# Substitutions in a minibinder against a DUF393 protein

The starting design is a 73-residue minibinder that lays its first helix across a mostly helical surface of its target, a DUF393 domain-containing protein from a Rhodospirillaceae bacterium.

Starting design: RKKAEELILVIIRFQLNMFAIMNVIDELRDAAESGDEDAPERIRELLRKLREYLRTQIRFMRTIIRLARELAQ

Target: MEKTCETVTYYNGACPVCRAGIAQTRRQAEAKGADGMAWIDVSQDPGVLDPLGLQLDPVKKRLHVLDADGTMQIGVDAAITLWRAIPGQGWKARVVSTPGIYHLGRLWYDHVLAPALFWWNRRNGR

Predicted complex (target, then binder):
């Protein structure tokens, strides 16, 4: 069967927190029979980023998801894209997409969480 | 320096607890939709867990704010 991926998730598997969030999301995808989702650990295979024109550190800092339209979704938008693609997970996307909550989520992710994890992982050799 | 590391670790715990909250809500939704005879008992236990996790999340946010203020001084 020819593979047709609806989403491709590029995540930092060397980061325990990133790994935990992805593992939870993957479990939901598997439980609901979601097809067409690929998961790529860029810490193990950074060369996959070259054809995409992406640098490793930005992808390690924030989640990247290539959606079905060919658009690269980053950070909170990447998480929303994943939740919309998994049956039963749309409630998470609706909550986070709510105006107000969306802007707070972006502030948290971009200015608090991502820098903290990036620094922490670098200090620990990841 | 020591407080910056402390702040980062609490941010991480806050995020991991957020994942836990989302999972409990997923479990609540599954239990509510299941029709299982023991679903009411499972829901009561999950709501107790959710309440505990929400209290923890508030405590982590308060700690984050305190440490951030101390670092700004």
């Amino acid at each position: 069967m020819e593979k047709t991926c609806e989403t491709v998730t590029y995540y930092n598997g060397a980061c325990p927190v990133c790994r935990a969030g992805i593992a939870q999301t993957r479990r939901q995808a598997e439980a609901k029979g979601a097809d067409g989702m690929a998961w790529i650990d860029v810490s193990q295979d950074p060369g996959v980023l070259d054809p995409l024109g992406l640098q490793l550190d930005p992808v390690k800092k924030r989640l990247h998801v290539l959606d079905a339209d060919g658009t690269m979704q980053i950070g909170v938008d990447a998480a929303i894209t994943l939740w919309r693609a998994i049956p039963g997970q749309g409630w998470k996307a609706r909550v986070v997409s709510t105006p107000g909550i969306y802007h707070l989520g972006r502030l948290w992710y971009d200015h608090v969480l991502a820098p903290a994890l990036f620094w922490w992982n670098r200090r620990n050799g990841r | 320096r020591k407080k910056a590391e402390e702040l980062i670790l609490v941010i991480i715990r806050f995020q991991l607890n957020m994942f836990a909250i989302m999972n409990v809500i997923d479990e609540l939704r599954d239990a509510a939709e299941s029709g299982d005879e023991d679903a009411p008992e499972r829901i009561r236990e999950l709501l107790r867990k959710l309440r505990e996790y929400l209290r923890t999340q508030i405590r982590f946010m308060r700690t984050i704010i305190r440490l951030a203020r101390e670092l700004a001084q």

Early in that helix, binder Glu5 forms a salt bridge with target Arg123, while binder Ile8, Ile11 and Ile12 cover a hydrophobic patch that includes Leu113, Ala116 and Trp120. Midway, binder Gln15 hydrogen-bonds to target Trp108, and binder Phe19 lies over Ala20 and Gly21. Farther along, binder Met22, Ile25, Asp26 and Arg29 gather around target Trp91 and Lys92.

All structures and binding changes here come from computational prediction, not laboratory measurement. Each mutant is compared with the parent, the best design so far.

## Ile8Val

What happens when binder Ile8 loses a methyl group?

Prediction: The modelled interface is essentially unchanged. Valine reaches target Ala116, Trp119 and Trp120 just as isoleucine does, so the extra carbon appears dispensable. The parent stays.

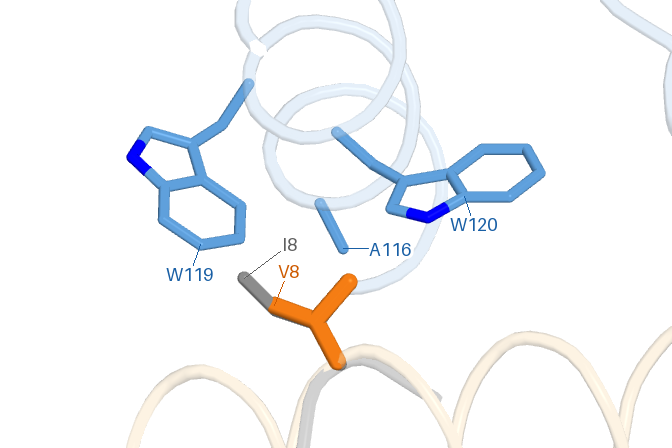
Ile8Val beside target Ala116, Trp119 and Trp120, with the old side chain gray, the new one orange and target residues blue. Here and below, any dashes link polar atoms that lie close in one sampled model; the text counts only contacts that most of the models share.

## Asp36Thr

Does replacing the binder's loop aspartate with threonine matter?

Prediction: The calculation is indifferent. Neither residue has a lasting contact with the target. Elsewhere, binder Ile12 loses contact with target Val17 at no apparent cost. The substitution is not kept.

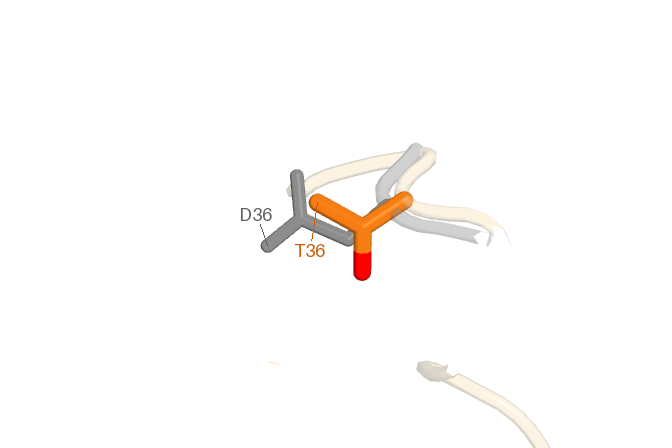
Asp36Thr, with no target residue near enough to draw.

## Glu5Arg and Asn23Gln

What follows from reversing the charge at binder position 5 and lengthening the amide at 23?

Prediction: There is no predicted gain or loss, and the parent stays. The salt bridge to target Arg123 gives way to neighboring positive charges, while Gln23 only grazes target Gln24 and Arg27. The bridge may contribute little, as is common for ion pairs exposed to water.

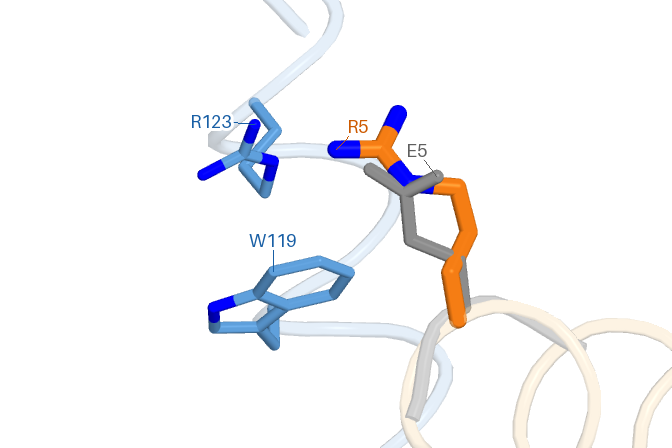
Glu5Arg with target Trp119 and Arg123.

## Leu9Gly

How does removing the side chain of binder Leu9 affect the design?

Prediction: Computed binding is about the same. Leucine only brushes target Trp120 and glycine makes no steady contact, so there seems to be little to lose. Leu9 is retained.

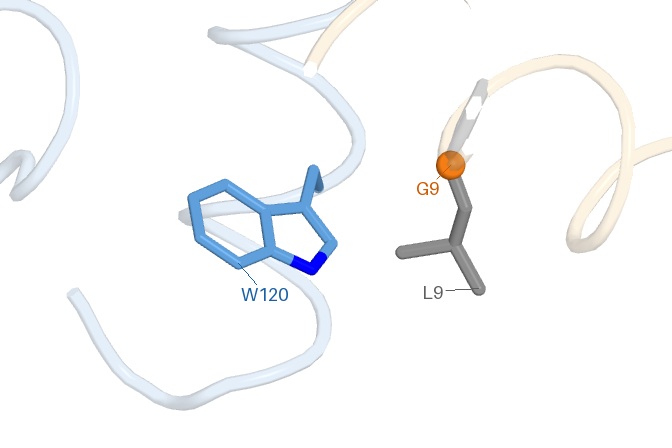
Leu9Gly with target Trp120.

## Phe19His

How does histidine compare with phenylalanine at binder position 19?

Prediction: The modelled interface deteriorates. Histidine keeps the contact with target Gly21 and the backbone hydrogen bond to Gln24, but loses Ala20. A smaller, more polar ring probably covers this nonpolar surface less well. Phe19 stays.

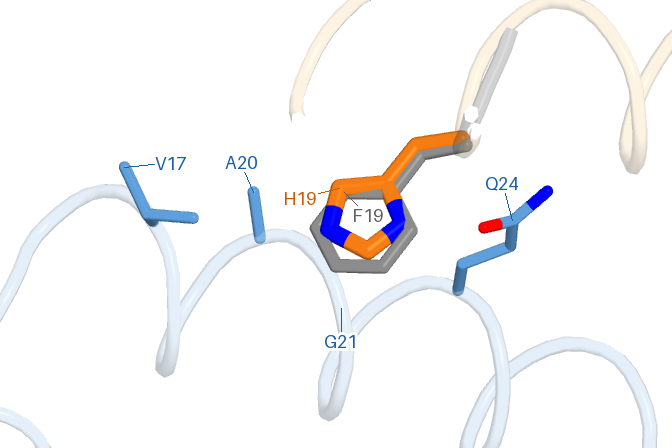
Phe19His with target Val17, Ala20, Gly21 and Gln24.

## Ile8Met

What does a longer, unbranched side chain do at binder position 8?

Prediction: It is predicted to weaken binding and is dropped. Methionine meets target Ala116 and Trp119 but not Trp120, and binder Ile12 parts from target Val17. Since valine is tolerated, the site seems to prefer a compact, branched shape.

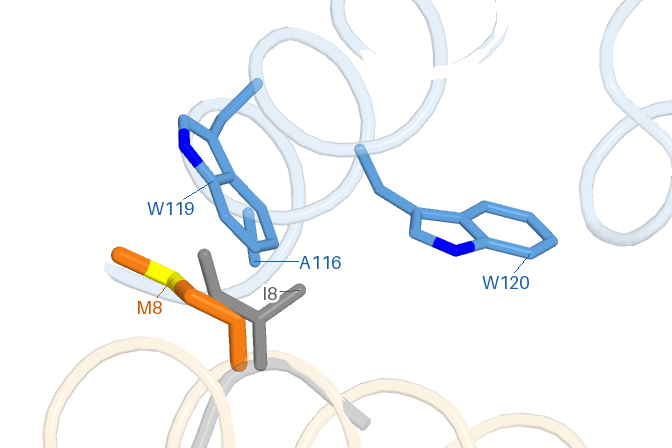
Ile8Met with target Ala116, Trp119 and Trp120.

## Gln15His and Ile25Glu

What if the binder carries histidine at 15 and glutamate at 25?

Prediction: The pair is strongly disfavored by the calculation and is discarded. His15 still touches target Val17 and Leu113 but lacks the hydrogen bond to Trp108. Charged Glu25 scarcely reaches target Trp91, whose ring isoleucine rests against.

Other contacts shift too: binder Ile8 loses target Trp120, and binder Phe19 loses its backbone hydrogen bond to Gln24. New contacts with target Arg27 and Gln28 evidently do not compensate. Either substitution, or both, could be responsible.

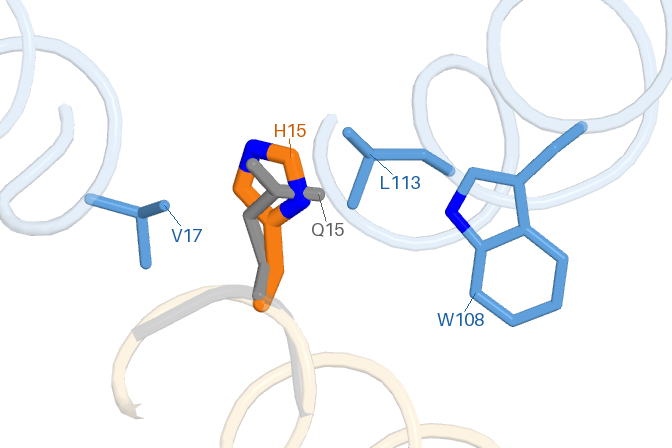
Gln15His with target Val17, Trp108 and Leu113.

## Arg1Glu and Ile8Tyr

How does the binder fare with an acidic first residue and an aromatic ring at 8?

Prediction: The result is a predicted loss, so neither is kept. Position 1 has no steady target contact before or after. Tyr8, like methionine, holds target Ala116 and Trp119 but loses Trp120. Its bulk is the likelier cause, though this mutant does not isolate it.

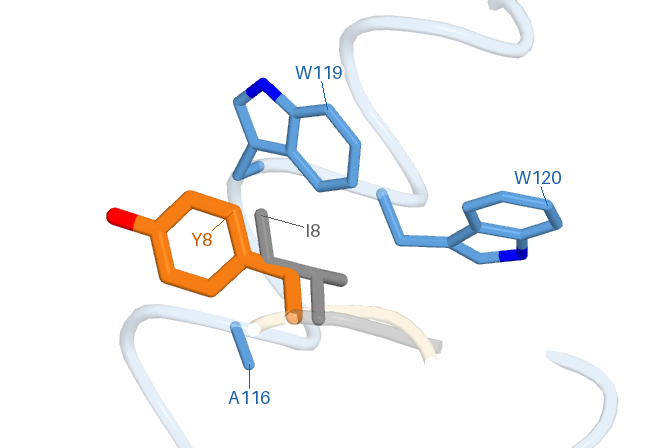
Ile8Tyr with target Ala116, Trp119 and Trp120.

## Gln15Ile and Asp26Leu

What comes of making these two polar binder residues hydrophobic?

Prediction: The modelled interface deteriorates sharply, and the mutant cannot be placed reliably on the target. In the parent, Gln15 hydrogen-bonds to target Trp108, while Asp26 hydrogen-bonds to target Gln89 and Trp91 and pairs with the charge of Lys92. Hydrocarbon side chains can do none of this, which plausibly explains the result, although their separate shares are unknown. The parent stays.

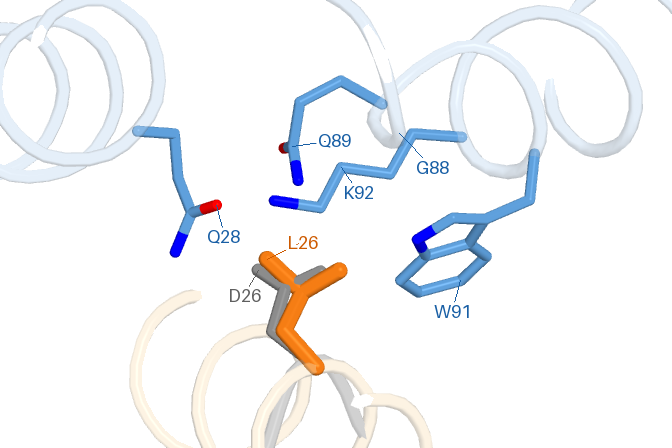
Asp26Leu, with the mutant laid onto the parent's pose, beside target Gln28, Gly88, Gln89, Trp91 and Lys92.

## Ile8Val and Ile12Ala

What is the effect of shortening two binder isoleucines a helical turn apart?

Prediction: The modelled interface improves, and this mutant becomes the parent. Val8 preserves the contacts with target Ala116, Trp119 and Trp120. Ala12 only skims target Val17 and Leu117, whereas isoleucine sits against both, and against Trp120.

Ile8Val alone is neutral, which points to Ile12Ala, by itself or in combination with valine. Reduced contact does not explain a gain, but less bulk may let the helix settle better.

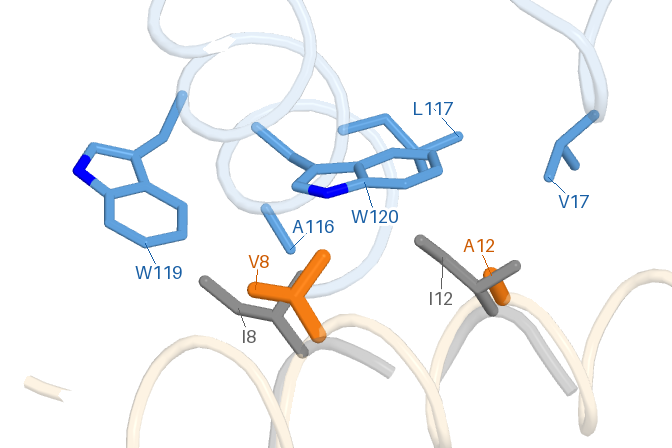
Ile8Val and Ile12Ala with target Val17, Ala116, Leu117, Trp119 and Trp120.

## Phe19Tyr

What does adding a hydroxyl to binder Phe19 change?

Prediction: Expected binding stays level. Tyrosine keeps phenylalanine's contacts and adds a hydrogen bond to the backbone of target Val17. However, binder Ile11, Gln15 and Ile64 lose their interactions with target Trp108, perhaps cancelling any benefit. Phe19 remains.

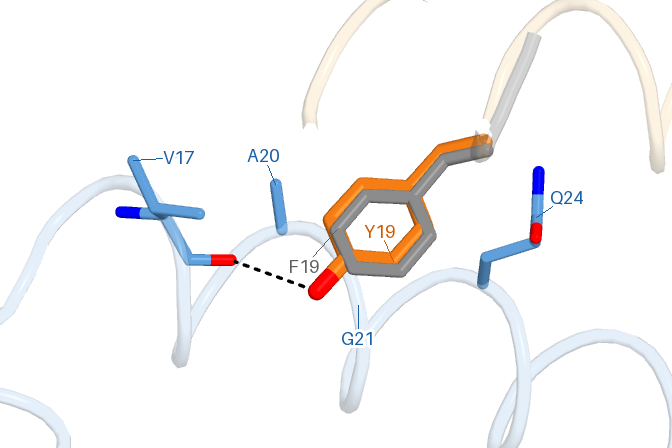
Phe19Tyr with target Val17, Ala20, Gly21 and Gln24.

## Ala4Met

Does a larger side chain at binder position 4 make a difference?

Prediction: The calculation shows no real preference. Alanine already touches target Trp119, and methionine finds no further partner. Elsewhere, binder Arg29 comes near the like-charged target Arg94. The parent is unchanged.

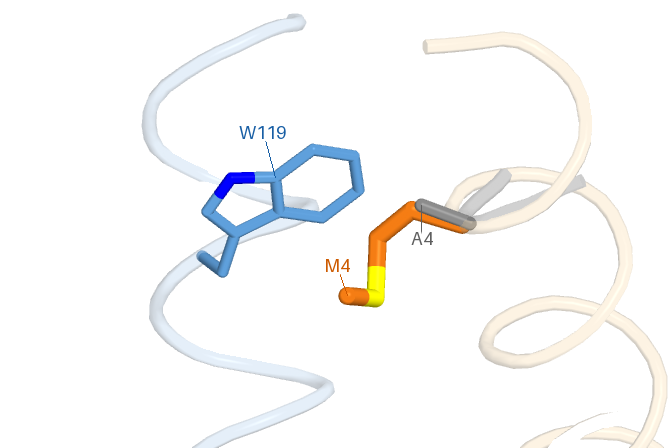
Ala4Met with target Trp119.

## Ile25Lys

How does lysine behave in place of binder Ile25?

Prediction: It is disfavored by the calculation and is not kept. Both residues lie against target Trp91, so the contacts alone give no explanation. A branched, uncharged side chain may suit that ring better, consistent with glutamate's faint contact there.

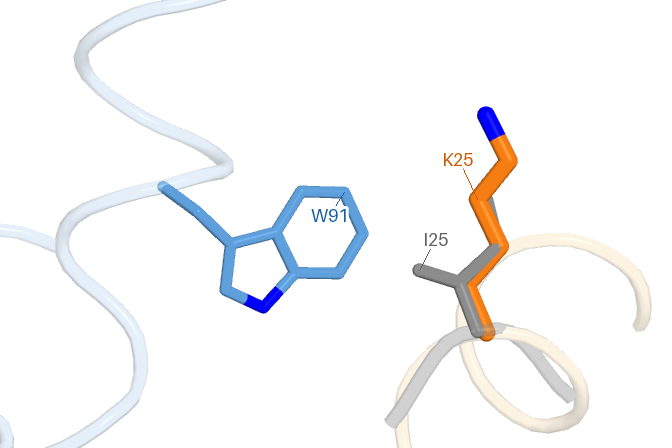
Ile25Lys with target Trp91.

## Met22Tyr

What happens when binder Met22 becomes aromatic?

Prediction: The substitution is predicted to weaken binding. Tyrosine has the same target partners, Trp83 and Lys92, leaving the cause unclear. Flexible methionine may adapt to them more easily than a rigid ring. Met22 stays.

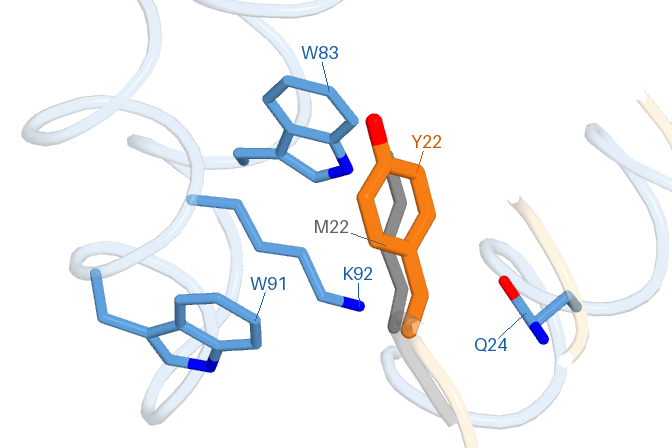
Met22Tyr with target Gln24, Trp83, Trp91 and Lys92.

## Arg1Ser

What does serine do at the binder's first position?

Prediction: It brings a predicted gain, and this mutant becomes the parent. In the design carrying Val8 and Ala12, Arg1 lies near target Arg123, whereas serine has no steady contact. Relief of charge repulsion is a reasonable inference, though a tentative one, since Arg5 is tolerated near the same residue. The earlier Arg1Glu is no clean test, because it comes with Ile8Tyr in a different parent.

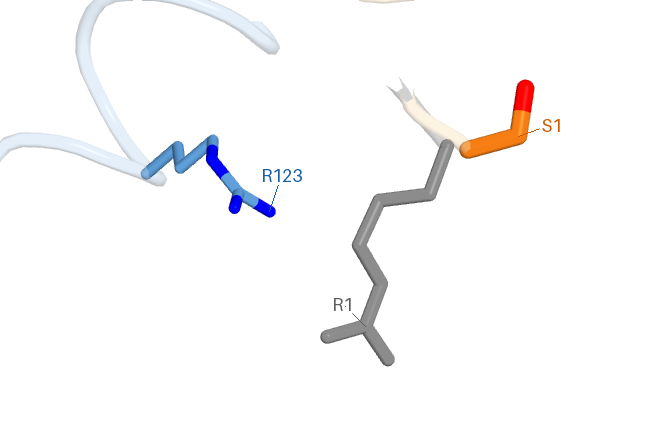
Arg1Ser with target Arg123.

## Arg29Ile

How does isoleucine compare with arginine at binder position 29?

Prediction: The modelled interface holds steady. Both rest against target Trp91, suggesting that this contact does not need a charge. Arg29 is retained.

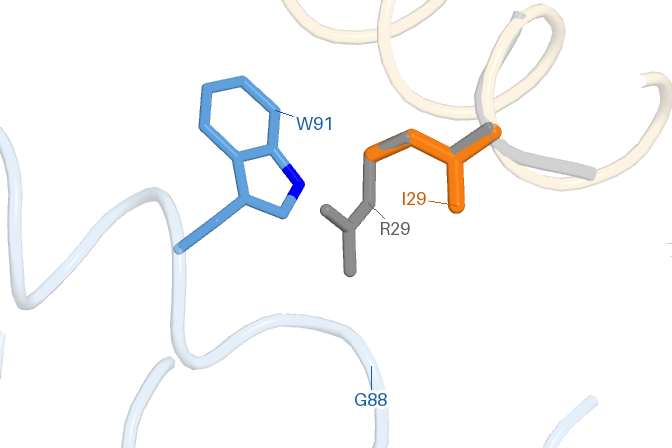
Arg29Ile with target Gly88 and Trp91.

## The design with Arg1Ser, Ile8Val and Ile12Ala

The best design carries these three substitutions. It shows a large predicted gain over the start, and its interface is modelled with confidence.

Final design: SKKAEELVLVIARFQLNMFAIMNVIDELRDAAESGDEDAPERIRELLRKLREYLRTQIRFMRTIIRLARELAQ

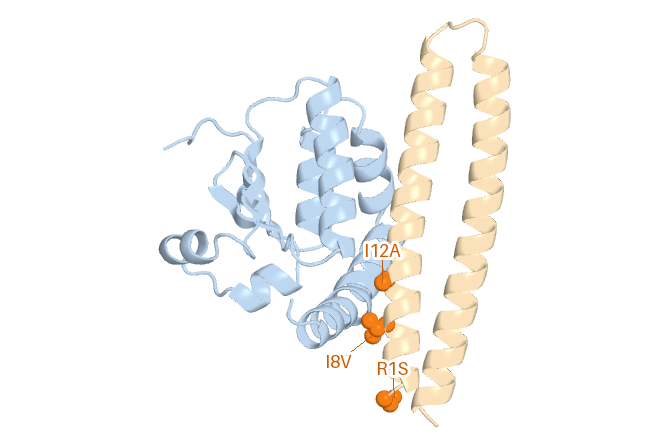
The final complex, with the target pale blue, the binder pale orange and the side chains changed by Arg1Ser, Ile8Val and Ile12Ala as orange spheres.

## What this target wants from a binder

The predictions favor a helix with a closely fitted hydrophobic face. They prefer a compact, branched residue at binder position 8 against target Ala116 and Trp120, with valine best when paired with alanine at 12. Position 19 suits phenylalanine or tyrosine over target Ala20 and Gly21, position 22 suits methionine by Trp83, and position 25 suits isoleucine on Trp91. Binder Ile11, Phe14, Leu16 and Met61 add nonpolar contacts but are untested.

The calculation also favors keeping binder Gln15 and Asp26, although the evidence comes from double mutants. Asp26 retains its polar network with target Gln89, Trp91 and Lys92, while Gln15 ends up against Val17 and Leu113 without its original hydrogen bond.

Binder positions 4, 5, 9, 23, 29 and 36 tolerate the substitutions tried. The predictions argue against long or bulky side chains at 8, histidine at 19, tyrosine at 22, charge at 25, and arginine at position 1 near target Arg123.